The target was the lipid A 3-O-deacylase PagL from Rubrimonas, a member of an enzyme family that removes an acyl chain from lipid A. The site addressed was a largely hydrophobic surface, rich in aromatic side chains, with a few charged residues among them.

The target sequence, possibly a single domain of the protein, was: MRTVLAALLAASPGVAGADLGPYALSAFGGTTLDNTWDEVFLSPGSIEFTDSHLAGAAVSARVAEPLDGLSIELEGQIVRHFGGQTHWEVNAPIAVARWSRFPWDETVRSSAAFGLGLSLAGETPAQEVENEGDSQAFMAYWMIELEVAAPDSPWSLIGRLHHRSTAYGLFGEDGGSNALAMGLRRRF

The starting design, a 68-residue minibinder, was: DEEKRKEFKKEIIKLLEYIIKVAKKLGVPPEVVEFLEKLLEKLKKSDSLKDFEDAFLDLIKFLGEIFR

This is the structural model for those sequences.
Amino acid sequence: MRTVLAALLAASPGVAGADLGPYALSAFGGTTLDNTWDEVFLSPGSIEFTDSHLAGAAVSARVAEPLDGLSIELEGQIVRHFGGQTHWEVNAPIAVARWSRFPWDETVRSSAAFGLGLSLAGETPAQEVENEGDSQAFMAYWMIELEVAAPDSPWSLIGRLHHRSTAYGLFGEDGGSNALAMGLRRRF
Amino acid sequence: DEEKRKEFKKEIIKLLEYIIKVAKKLGVPPEVVEFLEKLLEKLKKSDSLKDFEDAFLDLIKFLGEIFR
């Protein structure tokens, strides 16, 4: 089934920005911030990186396309924190909404995405306790992502705002963290 | 180019209209829906990339106030 579908997509001439397949494997690395998430966009000159770093890998699948240019994906990721803190973090399931239509599409394939899901850390993250006074292993996860690639390449560069959230107290009164990460993605 | 900007404007308006429709269906608080509707009107009146940037920053400021 998948082999036949991939061959059919590859043999479909004249499709600009050809479908690169519904699956992706991503790898990324980053550093946690002392900033609130909105400061990343509103005051980027004020970004303060910490000594707490992360590396992660993710798998994802497109599961719906409710509007032309808008896709829904399901993602799972595993993350290792190191440096100022050391622990594992698993973020799954993550529902991702991705927008892929931009005025420069003929030159650069790009997308912007928002993901929302669940997060479980292997222990209460020390950086979150240090910054927020307390935290917990089980929290909400969300992310904002930008992706860029050559129009026909299955390889892309990604940038993420990686965020653990109390979700207005649903997962506790205190906690949460922000990290900026960069990485590579291969779409299938 | 002005043609591509106008096409992008049409596409973003469709996206925001869809988001507002889903937000109402899911019972999102009225103040969030009202903000989104005001943002939609601002985008409909836009005629430059600067206007799009201003709309994006408005969105980020609003979300930063309600999601910490």

Nothing was measured at the bench, and every structure and effect described here came from a predictive model.

Initially, the binder's first helix lay against target Leu67, Leu70, Trp99 and the Arg101–Pro103 loop, with salt bridges to Arg101 and Glu106. Its third helix and tail met target Trp37, Asp38, Phe41, Leu42 and Tyr168. At each step a script swapped residues in the best design so far, the incumbent.

The opening step, E2R, left predicted affinity essentially unchanged. Neither glutamate nor arginine at this position in the first helix held a lasting contact with the target, which probably explains why reversing the charge mattered so little.

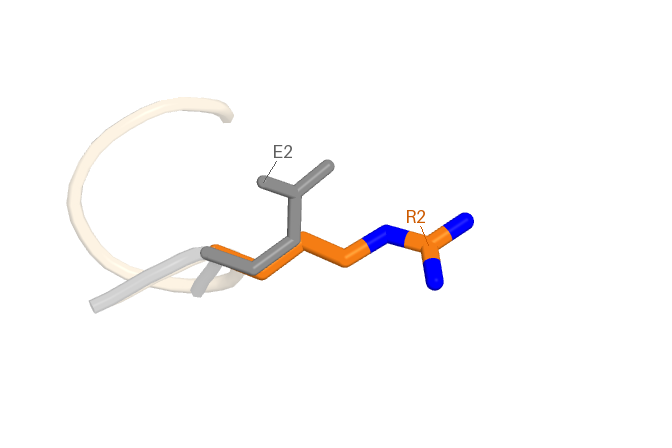
E2R, with no target residue near enough to draw; in the close-ups, old side chains are gray, new ones orange and target residues blue. Only one of the repeated predictions is pictured each time, with dashes for its possible hydrogen bonds; the text follows the consensus of the predictions, so the two can differ.

F8Q+F67Y ranked worse, and the binder could no longer be placed reliably. Binder Phe8 had rested against target Arg101, Phe102 and Pro103, while Phe67 in the tail met Tyr168 and made a backbone hydrogen bond to Trp37. Both swaps added polarity at hydrophobic contacts, and either could have been responsible.

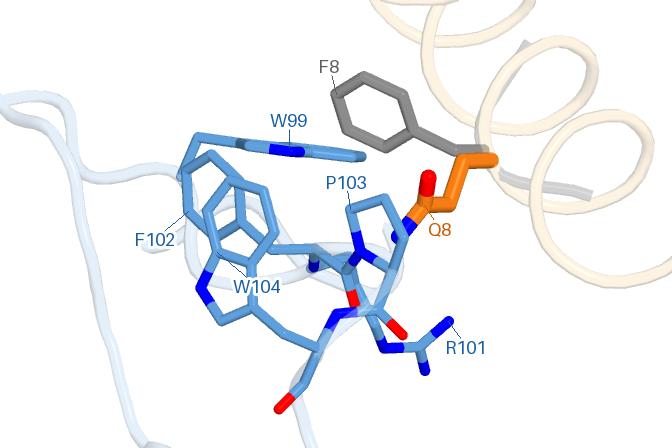
F8Q, overlaid on the earlier design's pose, near target Arg101, Phe102 and Pro103.

With E11L+L15S, computed binding went down and the pose became uncertain. Binder Glu11 had lain against target Trp99 and formed a salt bridge with Arg101, and Leu15 had nestled among Leu67, Leu70 and Trp99. Leucine cannot form that bridge, and serine is small and polar for such a patch, so both were plausible losses.

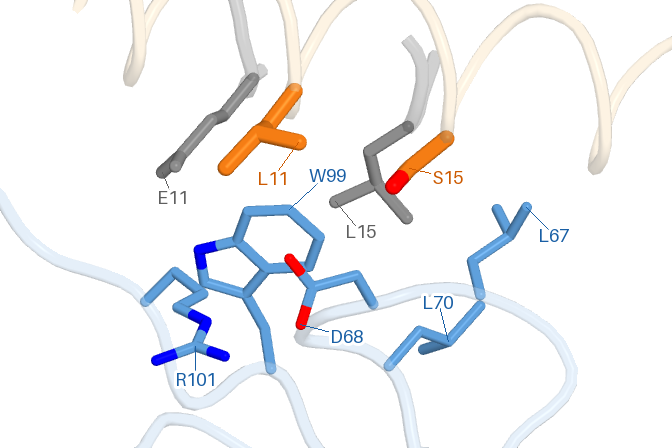
E11L+L15S beside target Leu67, Leu70, Trp99 and Arg101.

Y18M+K61E was predicted to destabilize the complex, leaving no dependable pose. Binder Tyr18 had contacted target Leu70, and Lys61 in the third helix had contacted Leu42. The cost may have come from losing the ring or from placing a shorter, acidic side chain against leucine.

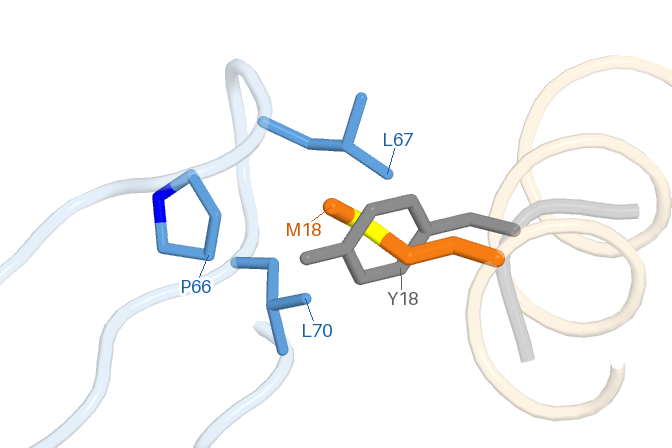
Y18M near target Pro66, Leu67 and Leu70.

Predicted affinity decreased with K4E+F67I, and the binder's position was unresolved. Binder Lys4 had touched target Pro103 and paired with Glu106, which a glutamate would be expected to repel. However, isoleucine also replaced the ring that had met target Tyr168, so the two effects could not be separated.

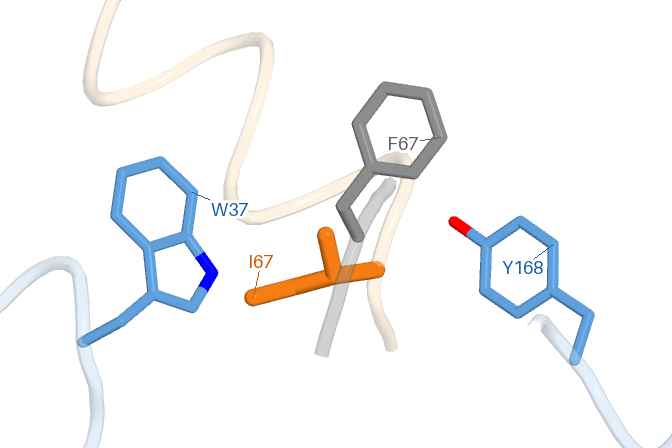
F67I, overlaid on the earlier design's pose, with target Trp37 and Tyr168.

E11Q+L63D was predicted to be harmful and gave no trustworthy arrangement of the chains. Glutamine removed the charge that had paired with target Arg101. Aspartate put a charge where binder Leu63 had rested on target Trp37, and burying a carboxylate against a ring is generally costly.

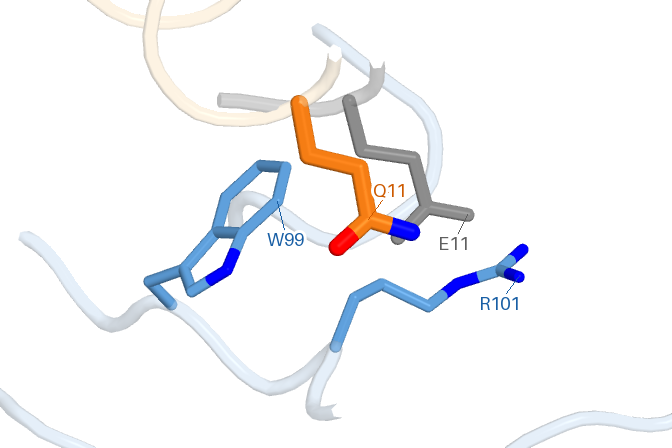
E11Q beside target Trp99 and Arg101.

E11K+L63V was predicted to be harmless. Binder Lys11 still lay along target Trp99 and Arg101, although like charges now stood close together. Val63 preserved the contact with target Trp37, and binder Ile66 gained one with Tyr168. The salt bridge from position 11 therefore seemed dispensable, at least in this pairing, which shifted suspicion for the earlier losses toward L15S and L63D. The starting design remained the incumbent.

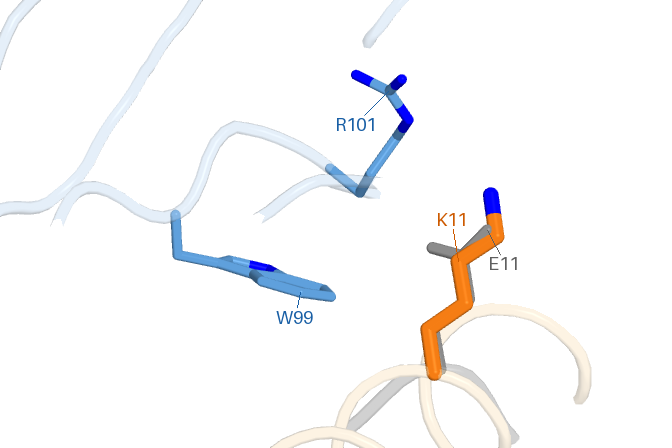
E11K beside target Trp99 and Arg101.

L15I alone ranked worse, with no well-defined pose. Isoleucine is as hydrophobic as leucine but branches nearer the backbone, suggesting that the patch formed by target Leu67, Leu70 and Trp99 was sensitive to shape.

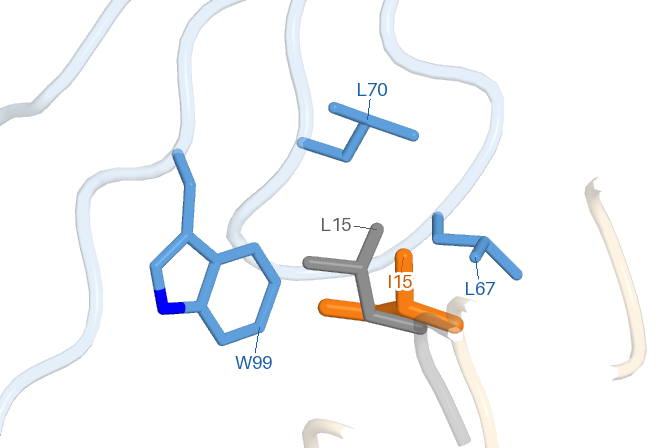
L15I among target Leu67, Leu70 and Trp99.

Under Y18F, computed binding held roughly steady. The binder's ring kept its contact with target Leu70 and also reached Pro66, so the hydroxyl appeared unnecessary. The swap was not retained at this step.

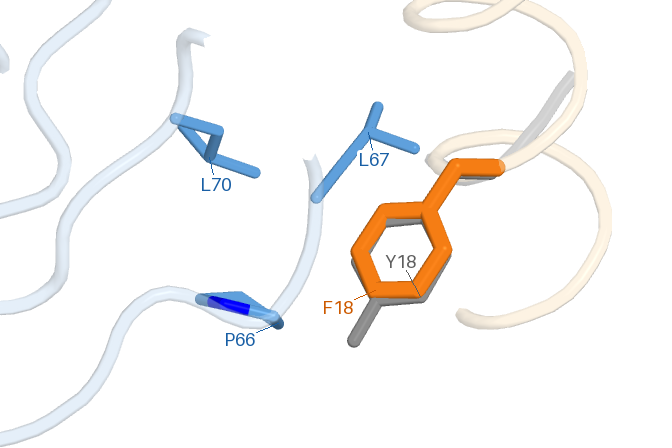
Y18F near target Pro66, Leu67 and Leu70.

Predicted affinity increased with E11D+Y18F, which became the incumbent. Binder Asp11 kept the contact with target Trp99 and the salt bridge to Arg101, and binder Glu7 now paired with that arginine too. Phe18 again met target Pro66 and Leu70. Since Y18F alone had been neutral, the gain probably required the aspartate, whose shorter side chain may have let Glu7 share the arginine.

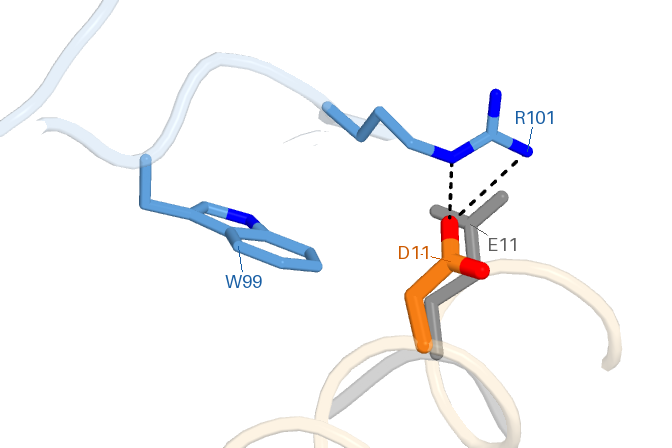
E11D beside target Trp99 and Arg101.

F8Y+K14Y sent computed binding sharply down and left the pose in doubt. Binder Phe8 had fitted against the target's Arg101–Pro103 loop, whereas Lys14 had only grazed Leu67. An added hydroxyl may have suited the loop poorly, consistent with the earlier glutamine variant, but the new ring at position 14 could also have interfered.

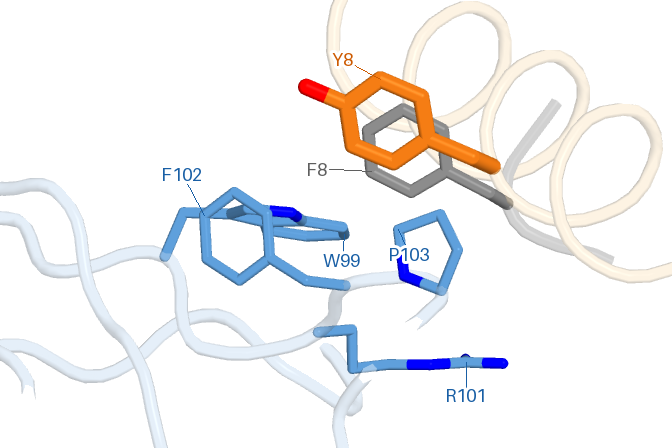
F8Y near target Trp99, Arg101, Phe102 and Pro103.

L49Y+K61R ranked far better, and both swaps were carried forward. In the third helix, binder Leu49 had scarcely reached target Pro103, while Tyr49 settled against it, a pairing that commonly suits aromatic rings and proline. Arg61 contacted target Leu42 as lysine had. The new ring contact was the more visible change, though neither swap was tried alone.

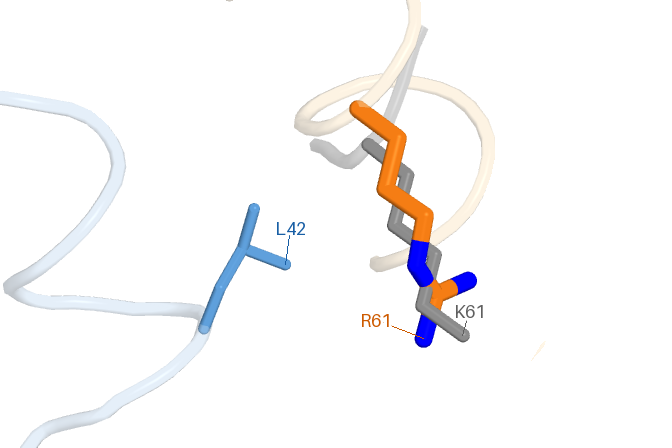
K61R beside target Leu42.

K14S+L63K was predicted to destabilize the complex substantially. Binder position 14 still only brushed target Leu67. Lys63 retained the contact with target Trp37 and extended to Phe114, and binder Phe67 gained a backbone hydrogen bond to Tyr168. These added contacts did not explain the loss. Burying a charge at position 63 would fit the results with aspartate and valine, but serine might also have weakened the first helix.

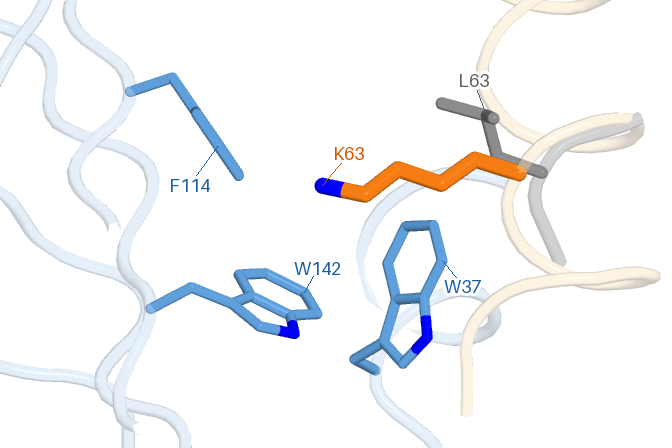
L63K near target Trp37, Phe114 and Trp142.

Y49R brought a large decrease in predicted affinity. Binder Tyr49 had covered target Pro103, whereas arginine found no stable partner. This single swap showed that the position mattered in the model, most likely through the ring's contact with proline.

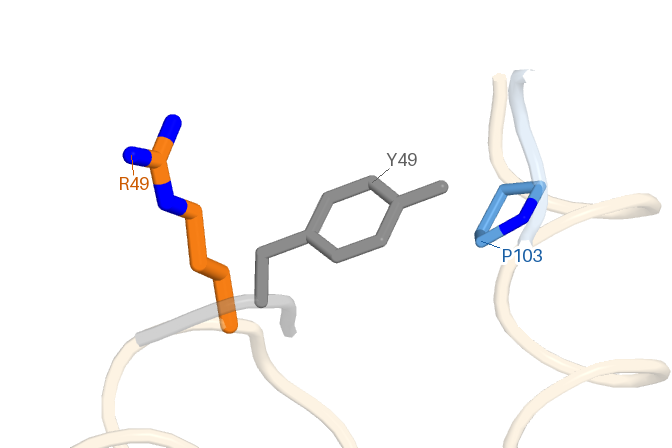
Y49R beside target Pro103.

F67M was predicted to be helpful and entered the incumbent. By this stage, binder Phe67 offered only its backbone hydrogen bond to target Trp37. Methionine kept that bond and reached target Phe114 and Trp142, while binder Arg68 gained a backbone hydrogen bond to His163. A flexible, unbranched side chain apparently fitted these aromatic residues better than a rigid ring.

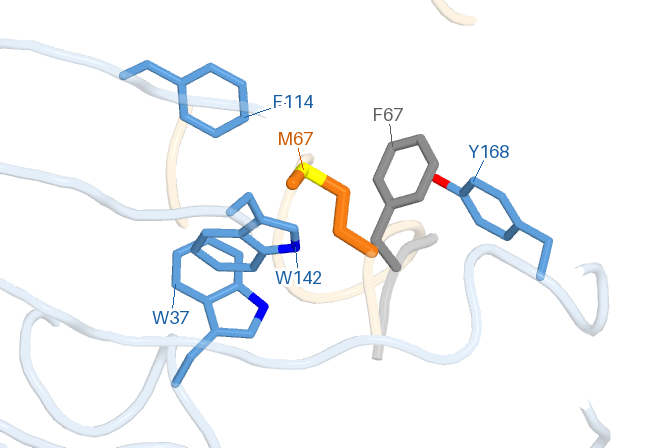
F67M among target Trp37, Phe114, Trp142 and Tyr168.

I60V+G64S ranked about level with the incumbent and was not kept. Binder Val60 preserved isoleucine's contacts with target Trp37, Asp38, Phe41 and Leu42. Gly64 had skimmed Trp37 and Asp38, whereas serine rested against Asp38, and binder Ile66 gained contact with Tyr168. This face seemed to accommodate small changes in volume.

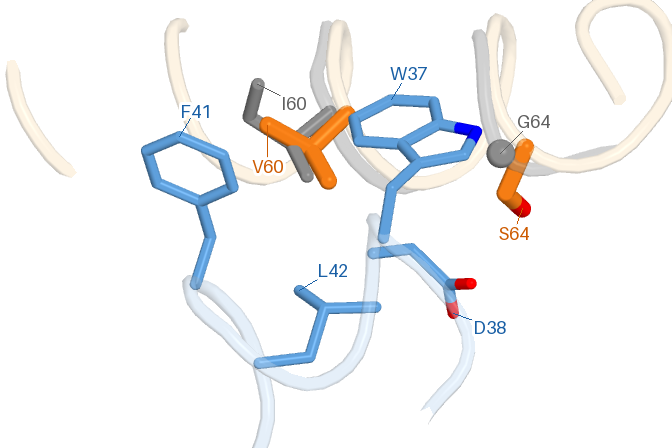
I60V+G64S beside target Trp37, Asp38, Phe41 and Leu42.

The best design overall thus carried E11D+Y18F+L49Y+K61R+F67M. It ranked far better than the starting design, and its interface was predicted with confidence.

Its sequence was: DEEKRKEFKKDIIKLLEFIIKVAKKLGVPPEVVEFLEKLLEKLKKSDSYKDFEDAFLDLIRFLGEIMR

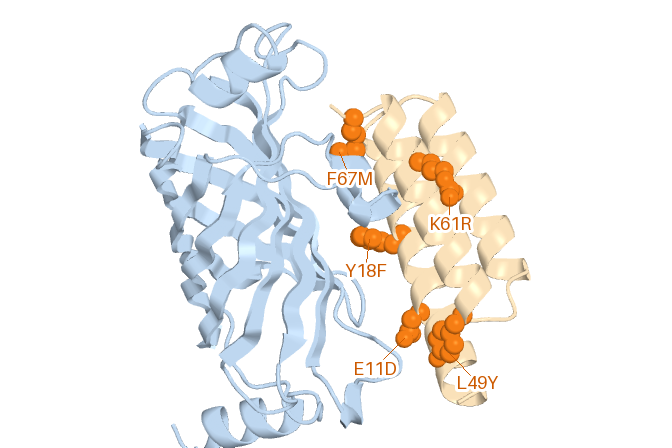
The final complex, with the target in pale blue, the binder in pale orange and the side chains that differ from the start as orange spheres.

Taken together, the predictions favored a well-fitted hydrophobic interface supported by salt bridges. On the binder's first helix, this meant Phe8 against target Phe102 and Pro103, Ile12 and Leu15 against Trp99, and an aromatic ring at position 18 against Pro66 and Leu70. Binder Glu7 and Asp11 complemented target Arg101, and Lys4 complemented Glu106. On the third helix, the predictions favored Tyr49 against target Pro103, lysine or arginine at 61 against Leu42, and nonpolar side chains at 56, 60 and 63 against the surface around Trp37 and Phe41. In the tail, they favored methionine at 67, reaching target Phe114 and Trp142.

The clearest swaps to avoid were isoleucine at binder position 15 and arginine at 49, each predicted to be harmful on its own. Charge at 63, greater polarity at 8 and acidic residues at 4 or 61 also looked unfavorable, although that evidence came only from paired swaps.